# Designing a minibinder against a Nitrosotalea SHSP domain-containing protein

The target was an SHSP domain-containing protein from Nitrosotalea.

Target sequence: MMSDFGKFIEKQMGSFFDDTVFNDFIHKELIPLSHLKERHSSWILDMDLPMVDKKNIEITHSEDSITIKAKLTKTFCVSRGNTVTEFDYFKKTVKIPGGVDAKQISASFKNGILRIMMPKRVQGKKIPIK

Starting binder: SEENRSLARLRLHIIRFLNSLLGDDDDDDFTFEWEDDDGRRTVTVPFPATAPLSNEELYEFVLPIVENQ

Structure prediction before any mutation:
């Protein structure tokens, strides 16, 4: 949805501002800062998602990757020089490390940080002591 | 405030993204506009606060929050 600022700029530029021509320059996906860390029993992916409500985060799992899409609570129109860009959401696809038990992947969201916990598969058996 | 901290982090993501996309040769100001319940908001971040940040510099801004997870 075009914001009031985007409508204002479009009006002032007159017929220059064709939705088809300028759509790719107006609406850009933000790529969130992320950090992947290996731990003994898991991989941890942290992703910085400021100005995002938890309910508007979608996490989808494909065969070997996770895609995160998170809608901003506000649409931001940003002017730099002669360029005006509109931002509505974050999106990033991250490859799942090898050895992850995909059925055990979980996520939490706190203080604007999405944490995805990816436990490693257990390969050994507990051997009882007789 | 927590919202102001979130707004500041978002502005840094946008500045980093646009500097990467459009280049960083110009000493441009960035003007951010959005709508909230009380009306239109505008913030201008002037050069040199808009200079490119590395991933490491940006991550240092969020690192304390991550460490407390």
């Amino acid at each position: 949805m075009m914001s009031d600022f985007g409508k204002f700029i479009e009006k002032q530029m007159g017929s220059f501002f064709d939705d088809t021509v300028f759509n790719d320059f107006i609406h850009k996906e933000l790529i969130p800062l992320s950090h992947l860390k290996e731990r003994h029993s898991s991989w941890i992916l942290d992703m910085d998602l400021p100005m995002v409500d938890k309910k508007n985060i979608e996490i989808t799992h494909s065969e070997d990757s996770i895609t995160i899409k998170a809608k901003l609570t506000k649409t931001f129109c940003v002017s730099r020089g002669n360029t005006v860009t509109e931002f509505d959401y974050f999106k990033k696809t991250v490859k799942i490390p090898g050895g992850v038990d995909a059925k055990q992947i979980s996520a939490s969201f706190k203080n604007g940080i999405l944490r995805i916990m990816m436990p490693k598969r257990v390969q050994g058996k507990k051997i009882p002591i007789k | 405030s927590e919202e102001n901290r979130s707004l500041a982090r978002l502005r840094l993501h946008i500045i980093r993204f646009l500097n990467s996309l459009l280049g960083d040769d110009d000493d441009d100001d960035f003007t951010f506009e959005w709508e909230d319940d009380d009306g239109r908001r505008t913030v201008t971040v002037p050069f040199p606060a808009t200079a490119p940040l590395s991933n490491e510099e940006l991550y240092e801004f969020v690192l304390p929050i991550v460490e407390n997870q």

All structures and binding outcomes here were predicted by computer, and none was measured.

## L7A, H13Q, E35N and Y59E

Computed binding for this design was about unaltered, so the starting binder remained the reference. Binder Gln13 traded the histidine's broad packing for hydrogen bonds to the target's Asp48 side chain and Leu33 and Asp48 backbones. Meanwhile, Ala7 lost target Phe76, and Glu59 lost target Leu33 and His35. Gains and losses may have cancelled.

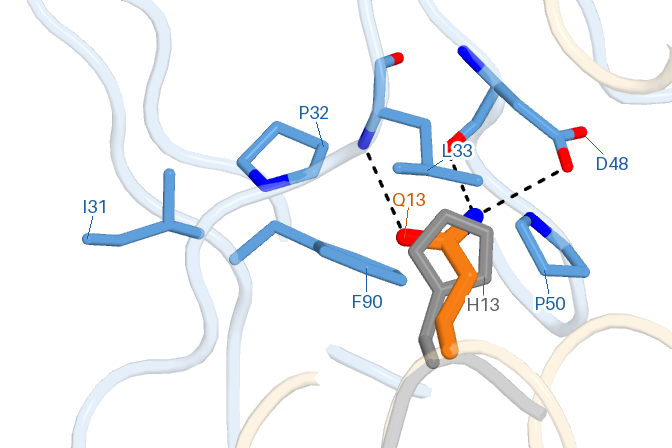
H13Q near target Leu33 and Asp48, with the old side chain gray, the new one orange and target residues blue. Only one of the repeated predictions is pictured each time, with dashes for its possible hydrogen bonds; only those that persist from model to model count as bonds in the text.

## R9Q, L10K and R40Q

The predicted effect of these replacements was much weaker binding, with no reliable pose to inspect. In the reference, the binder's first helix set Leu10 among target Pro50, Met51, Leu72, Phe76 and Phe90, while Arg9 formed a salt bridge with target Asp48. Burying a lysine and removing that bridge could both have been costly.

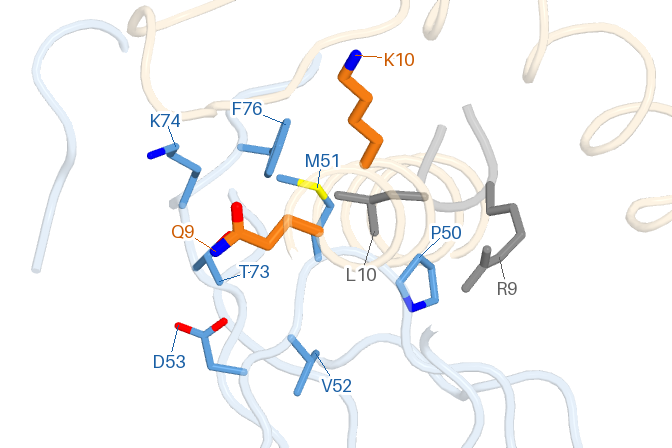
L10K and R9Q laid onto the earlier pose, near target Pro50, Met51 and Phe76.

## F30Y, T31Y, W34R and V66E

In this variant, predicted binding was far weaker than in the reference, and the pose was again uncertain. Binder Trp34 had lain against target Lys74 and Phe76, and Val66 against target Asp46 and Ile113. W34R and V66E would each put a charge beside a like charge and a hydrophobic residue, a plausible but unisolated cause.

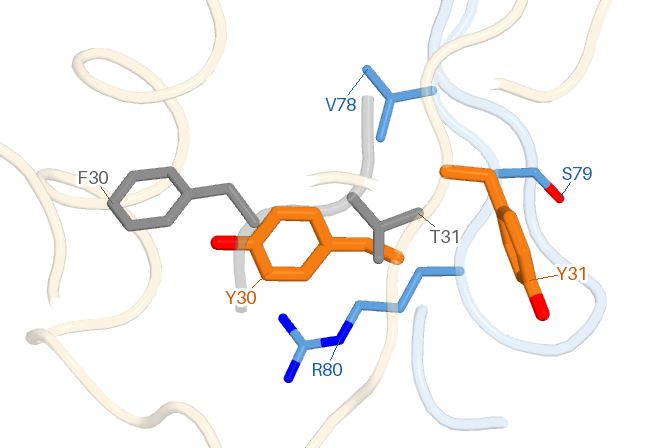
T31Y and F30Y beside target Val78, Ser79 and Arg80.

## N19W, T31M, D36Y and Q69L

When these replacements were introduced, the modelled complex was weaker. Binder Leu69 could not make the glutamine's hydrogen bond to the target's Lys110 backbone, and Tyr36 only grazed target Lys74, where the aspartate had packed. Binder Leu18 also lost contact with target Val78 and Arg80. These small losses may have added up.

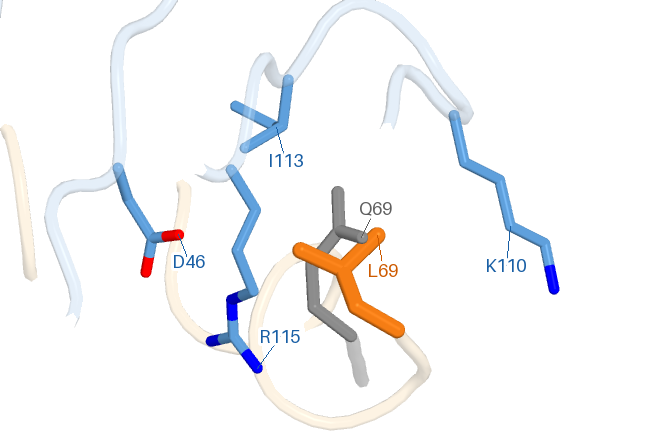
Q69L near target Lys110, Ile113 and Arg115.

## S6Q, H13Q and L21E

Here predicted binding improved, and this design became the reference. Binder Gln13 again hydrogen-bonded to target Leu33 and Asp48, this time with Leu7 and Tyr59 retained. Gln6 reached target Pro50 and bonded to the Met51 backbone, while Glu21 just brushed target Lys28. Amides suit exposed backbone groups, which may explain the gain, though no single replacement can claim it.

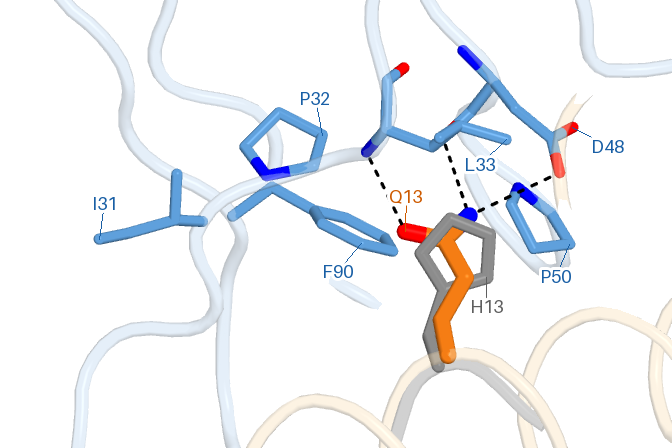
H13Q among target Pro32, Leu33, Asp48 and Pro50.

## L7I, F30L, E33W and Y59L

Given these replacements, the design was expected to fall short of the reference in binding. Binder Trp33 added packing on target Cys77, Val78, Ser79 and Val84, and the other three kept their partners. However, binder Gln13, Phe17 and Leu18 each lost a packing contact, so the first helix may have sat less well.

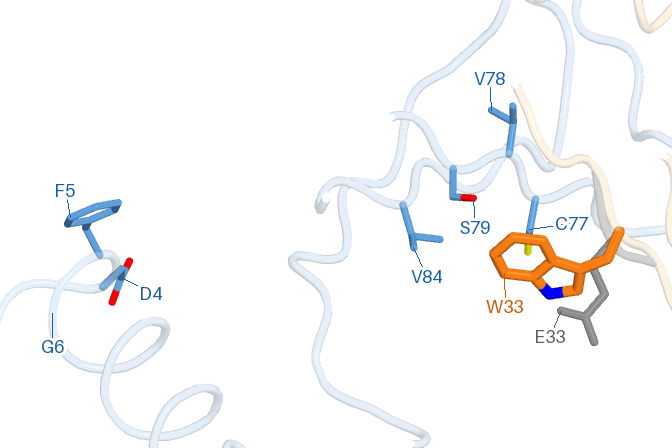
E33W beside target Cys77, Val78, Ser79 and Val84.

## E2S, Q13N, R40N and Y59S

The computed result was much weaker binding. Binder Asn13, one methylene shorter than glutamine, bonded to the target's Ile31 backbone instead of Leu33 and Asp48. Ser59 lost target His35, and binder Ile14 and Phe17 shed hydrophobic contacts. Reach at position 13 probably mattered.

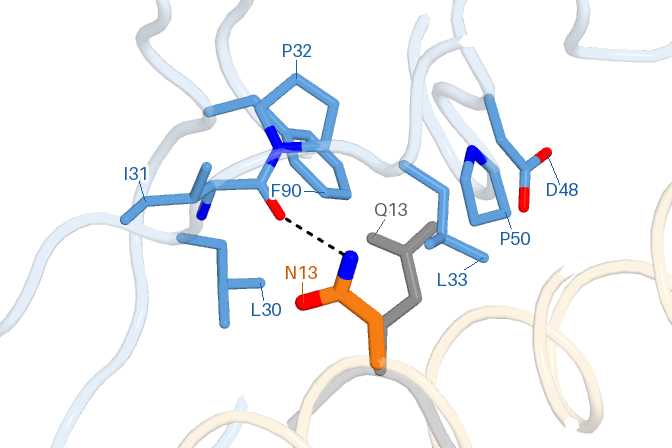
Q13N near target Ile31, Leu33 and Asp48.

## R11I, F17Q, T31V and R40L

The predicted effect here was stronger binding, and all four replacements were carried into the new reference. Binder Phe17 had packed on target Lys28, Leu30, Ile31 and Phe87. Gln17 kept Leu30 and hydrogen-bonded to the target's Glu29 and Ile31 backbone. Ile11 and Leu40 made no lasting contact, and Val31 kept its backbone bond to target Ser79. The new hydrogen bonds were the most visible explanation, although F17Q was never tried alone.

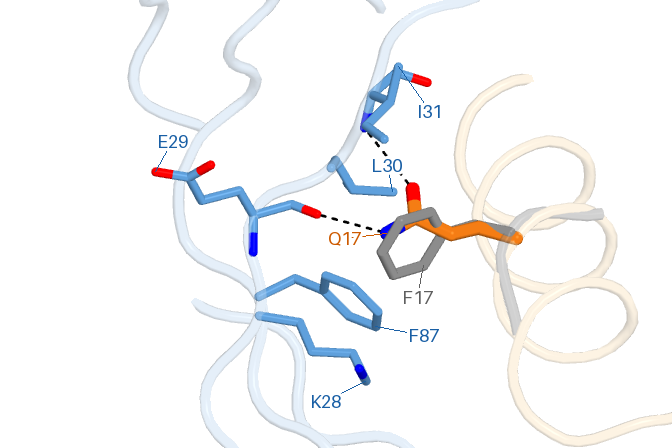
F17Q beside target Glu29, Leu30, Ile31 and Phe87.

## I14K, D29Y, F30R and E33F

This variant's predicted hold on the target was far weaker than the reference's. Binder Lys14 brought a charge against target Leu30 and Phe87 and lost Val78, while binder Arg30 sat close to the like charge of target Arg80. Either could have outweighed the packing Phe33 added on target Cys77 and Val84.

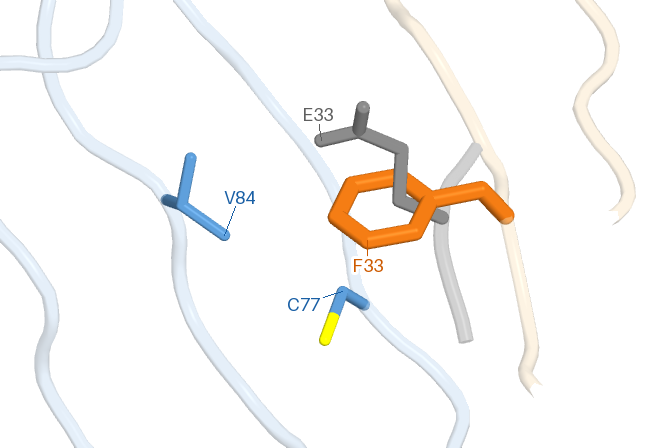
E33F near target Cys77 and Val84, with the old binder laid onto the new pose.

## N19I, D26P and D28I

With these replacements, the modelled complex was about as tight as before, and the reference stayed. Binder Ile19 gave up a hydrogen bond to target Arg80, while Ile28, in the following loop, gained packing on that arginine. The bond seemed dispensable, or else was compensated.

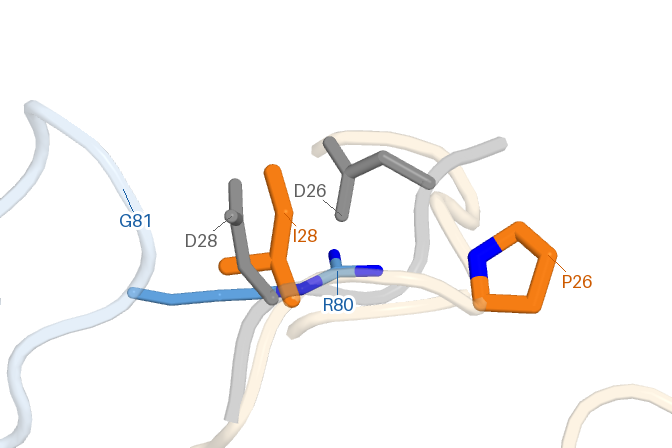
D28I and D26P near target Arg80 and Gly81.

## E21D, E33K and E35A

Predicted binding held steady. Binder Asp21 preserved the salt bridge that Glu21 now made with target Lys28, and Lys33 kept the backbone bond to target Cys77. New contacts from Lys33 to target Phe16 and Phe17, and from Ala35 to target Phe5, brought no evident benefit.

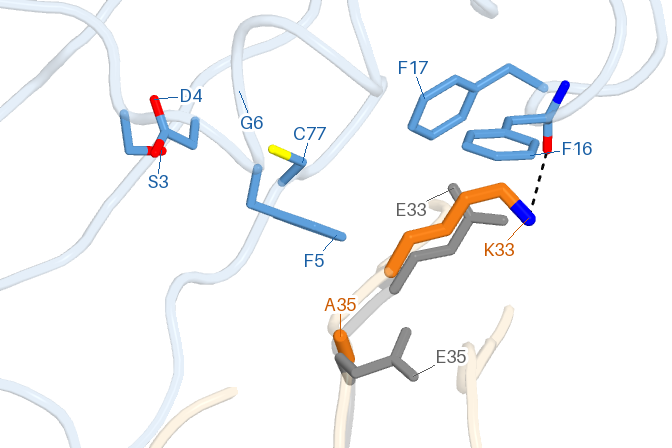
E33K and E35A near target Phe5, Phe16, Phe17 and Cys77.

## L10W, L18Q, G23M and T42Y

This design was expected to bind far less well than the reference. Binder Trp10 touched more of the hydrophobic pocket than leucine had, but may have crowded it. Gln18 abandoned the leucine's packing on target Val78, Thr85 and Phe87, and Met23 lost the glycine's backbone bond to target Arg80.

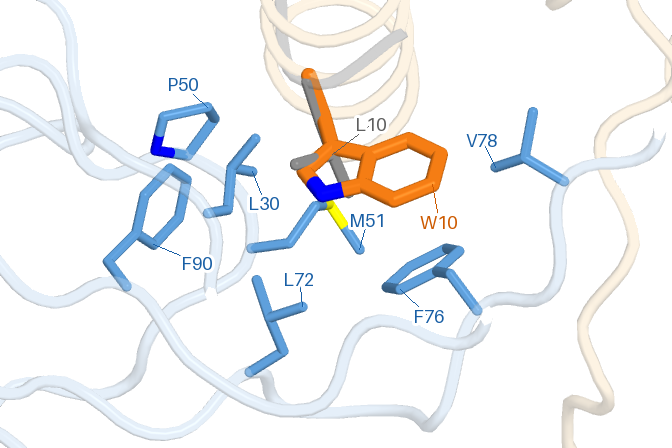
L10W among target Leu30, Pro50, Met51, Leu72, Phe76 and Phe90.

## D26Q, V31F and T44W

Computed binding was essentially unaltered. Binder Phe31, in the first strand, made the same backbone bond to target Ser79 as valine, a bond that needs no particular side chain. Gln26 only skimmed target Arg80, and Trp44 stayed clear of the interface.

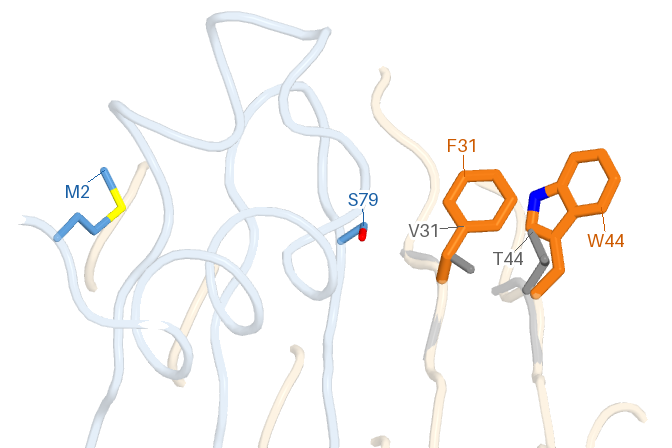
V31F and T44W with target Met2 and Ser79.

## D29N, E33G and L40V

These replacements were predicted to leave binding neither stronger nor weaker. Even glycine at binder position 33 maintained the backbone bond to target Cys77, suggesting that the strand pairing mattered more than the side chain. Val40 picked up target Phe8 without apparent gain.

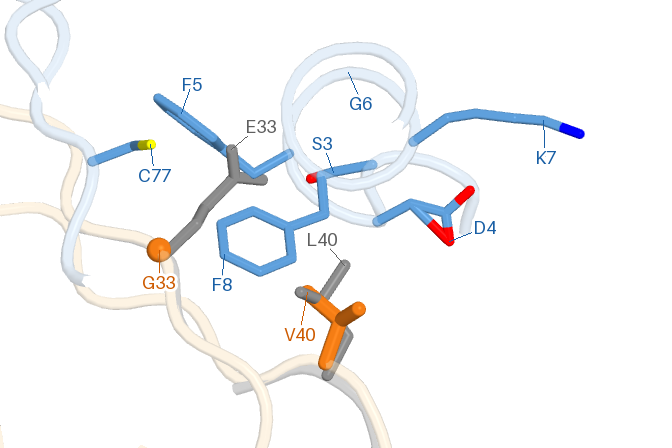
E33G and L40V near target Phe5, Phe8 and Cys77.

## I14V, V31I and D36Q

In this variant, modelled binding was about as strong as in the reference. Binder Val14 still packed on target Leu30, Val78 and Phe87, so a smaller β-branched side chain apparently sufficed. Ile31 and Gln36 behaved like their predecessors.

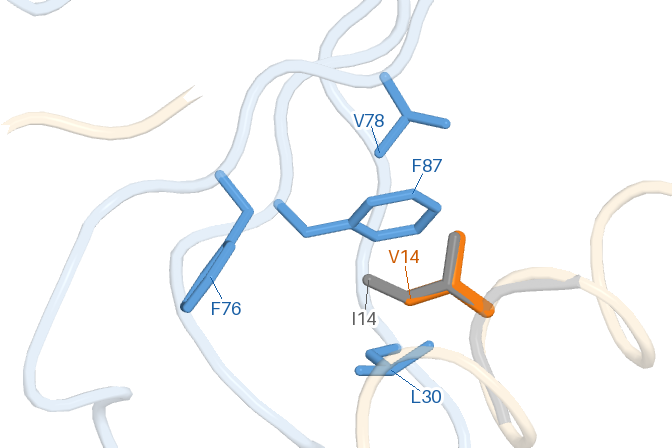
I14V among target Leu30, Val78 and Phe87.

## L10K, E21P, D26N and E33S

Once these replacements were introduced, the predicted complex was much weaker. Binder Lys10 lost target Leu72 and Phe90 and placed a charge in a hydrophobic site. Pro21 removed the salt bridge to target Lys28 and may have disturbed the helix. Both designs carrying L10K thus fared very poorly, though each had other liabilities.

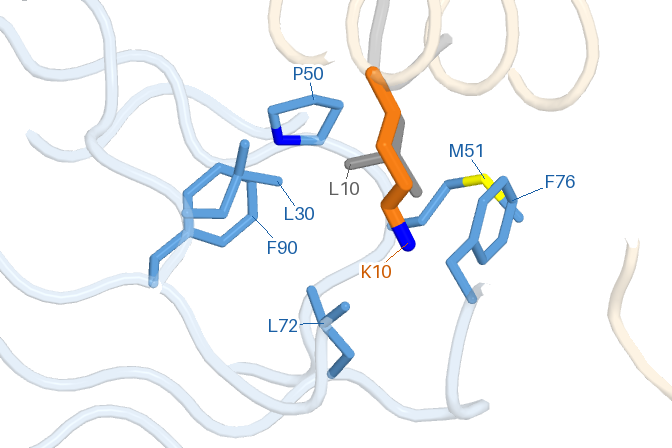
L10K among target Pro50, Met51, Leu72, Phe76 and Phe90.

## L10V, D28I, E35Q and D36S

The prediction this time was that binding held steady. Binder Val10 lost target Leu72 and Phe90, just as lysine had, which suggested that lysine's charge was a greater problem than those missing contacts. Binder Ile14 also gained target Phe76, perhaps compensating.

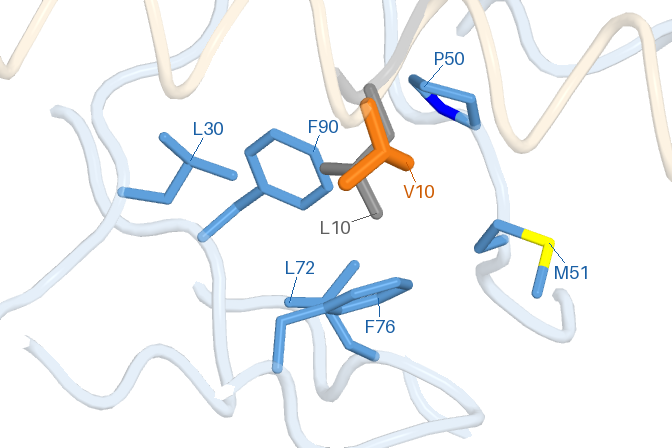
L10V among target Pro50, Met51, Leu72, Phe76 and Phe90.

## D25N, D29L and E35D

With these replacements, the design was expected to roughly equal the reference in binding. Before and after, binder positions 25 and 29 only skirted the target around Arg80, and position 35 barely reached target Lys74, so there was probably little to gain or lose.

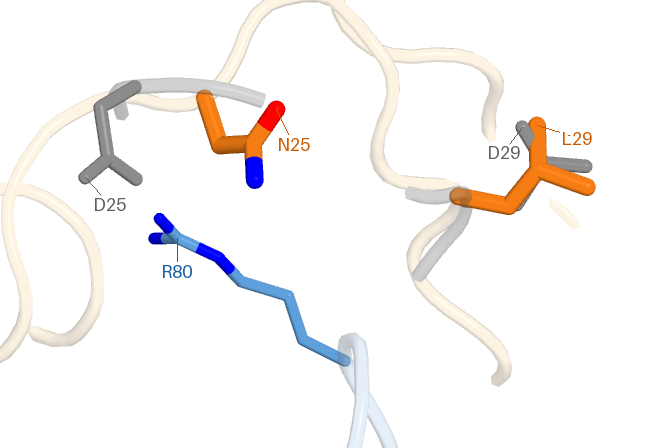
D29L and D25N near target Arg80.

## I14L, N19H, D24E and T42N

The computed outcome was weaker binding. Binder Leu14 kept the isoleucine's three partners, though its different branching may have fitted less well. His19 and Gly23 both lost hydrogen bonds to target Arg80, but Asp28 gained one, and N19I had been tolerated earlier. The contacts did not settle the cause.

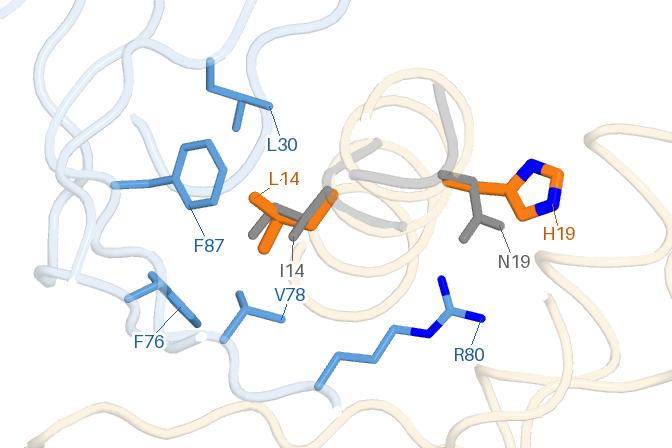
I14L and N19H near target Leu30, Val78, Arg80 and Phe87.

## The final design

The best design carried S6Q, H13Q and L21E together with R11I, F17Q, T31V and R40L. It had a confidently modelled interface and was predicted to bind better than the starting binder.

Final binder: SEENRQLARLILQIIRQLNSELGDDDDDDFVFEWEDDDGLRTVTVPFPATAPLSNEELYEFVLPIVENQ

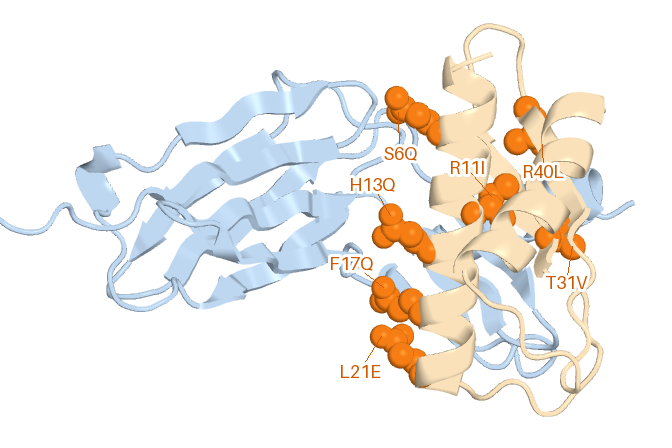
The whole final complex, with the target pale blue, the binder pale orange and side chains that differ from the start as orange spheres.

## What this target wants from a binder

The predictions favored a helix with medium-sized aliphatic side chains on the target's hydrophobic surface: leucine or valine at binder position 10, facing target Pro50, Met51 and Phe76; isoleucine or valine at 14, facing target Leu30, Val78 and Phe87; and leucine at 18. Around these, they favored glutamines at binder positions 6, 13 and 17 to meet the target's exposed backbone, Arg9 opposite target Asp48, and an acidic residue at 21 opposite target Lys28.

The binder's first strand paired with target Ser79 and Cys77 through the backbone of positions 31 and 33, which accepted varied side chains. The best designs also retained binder Gly23, Phe30, Phe32 and Trp34.

The predictions argued against lysine at binder positions 10 or 14, tryptophan at 10, asparagine at 13, glutamine at 18, proline at 21 and a positive charge facing target Arg80. Every design combined several replacements, so these preferences remain inferences.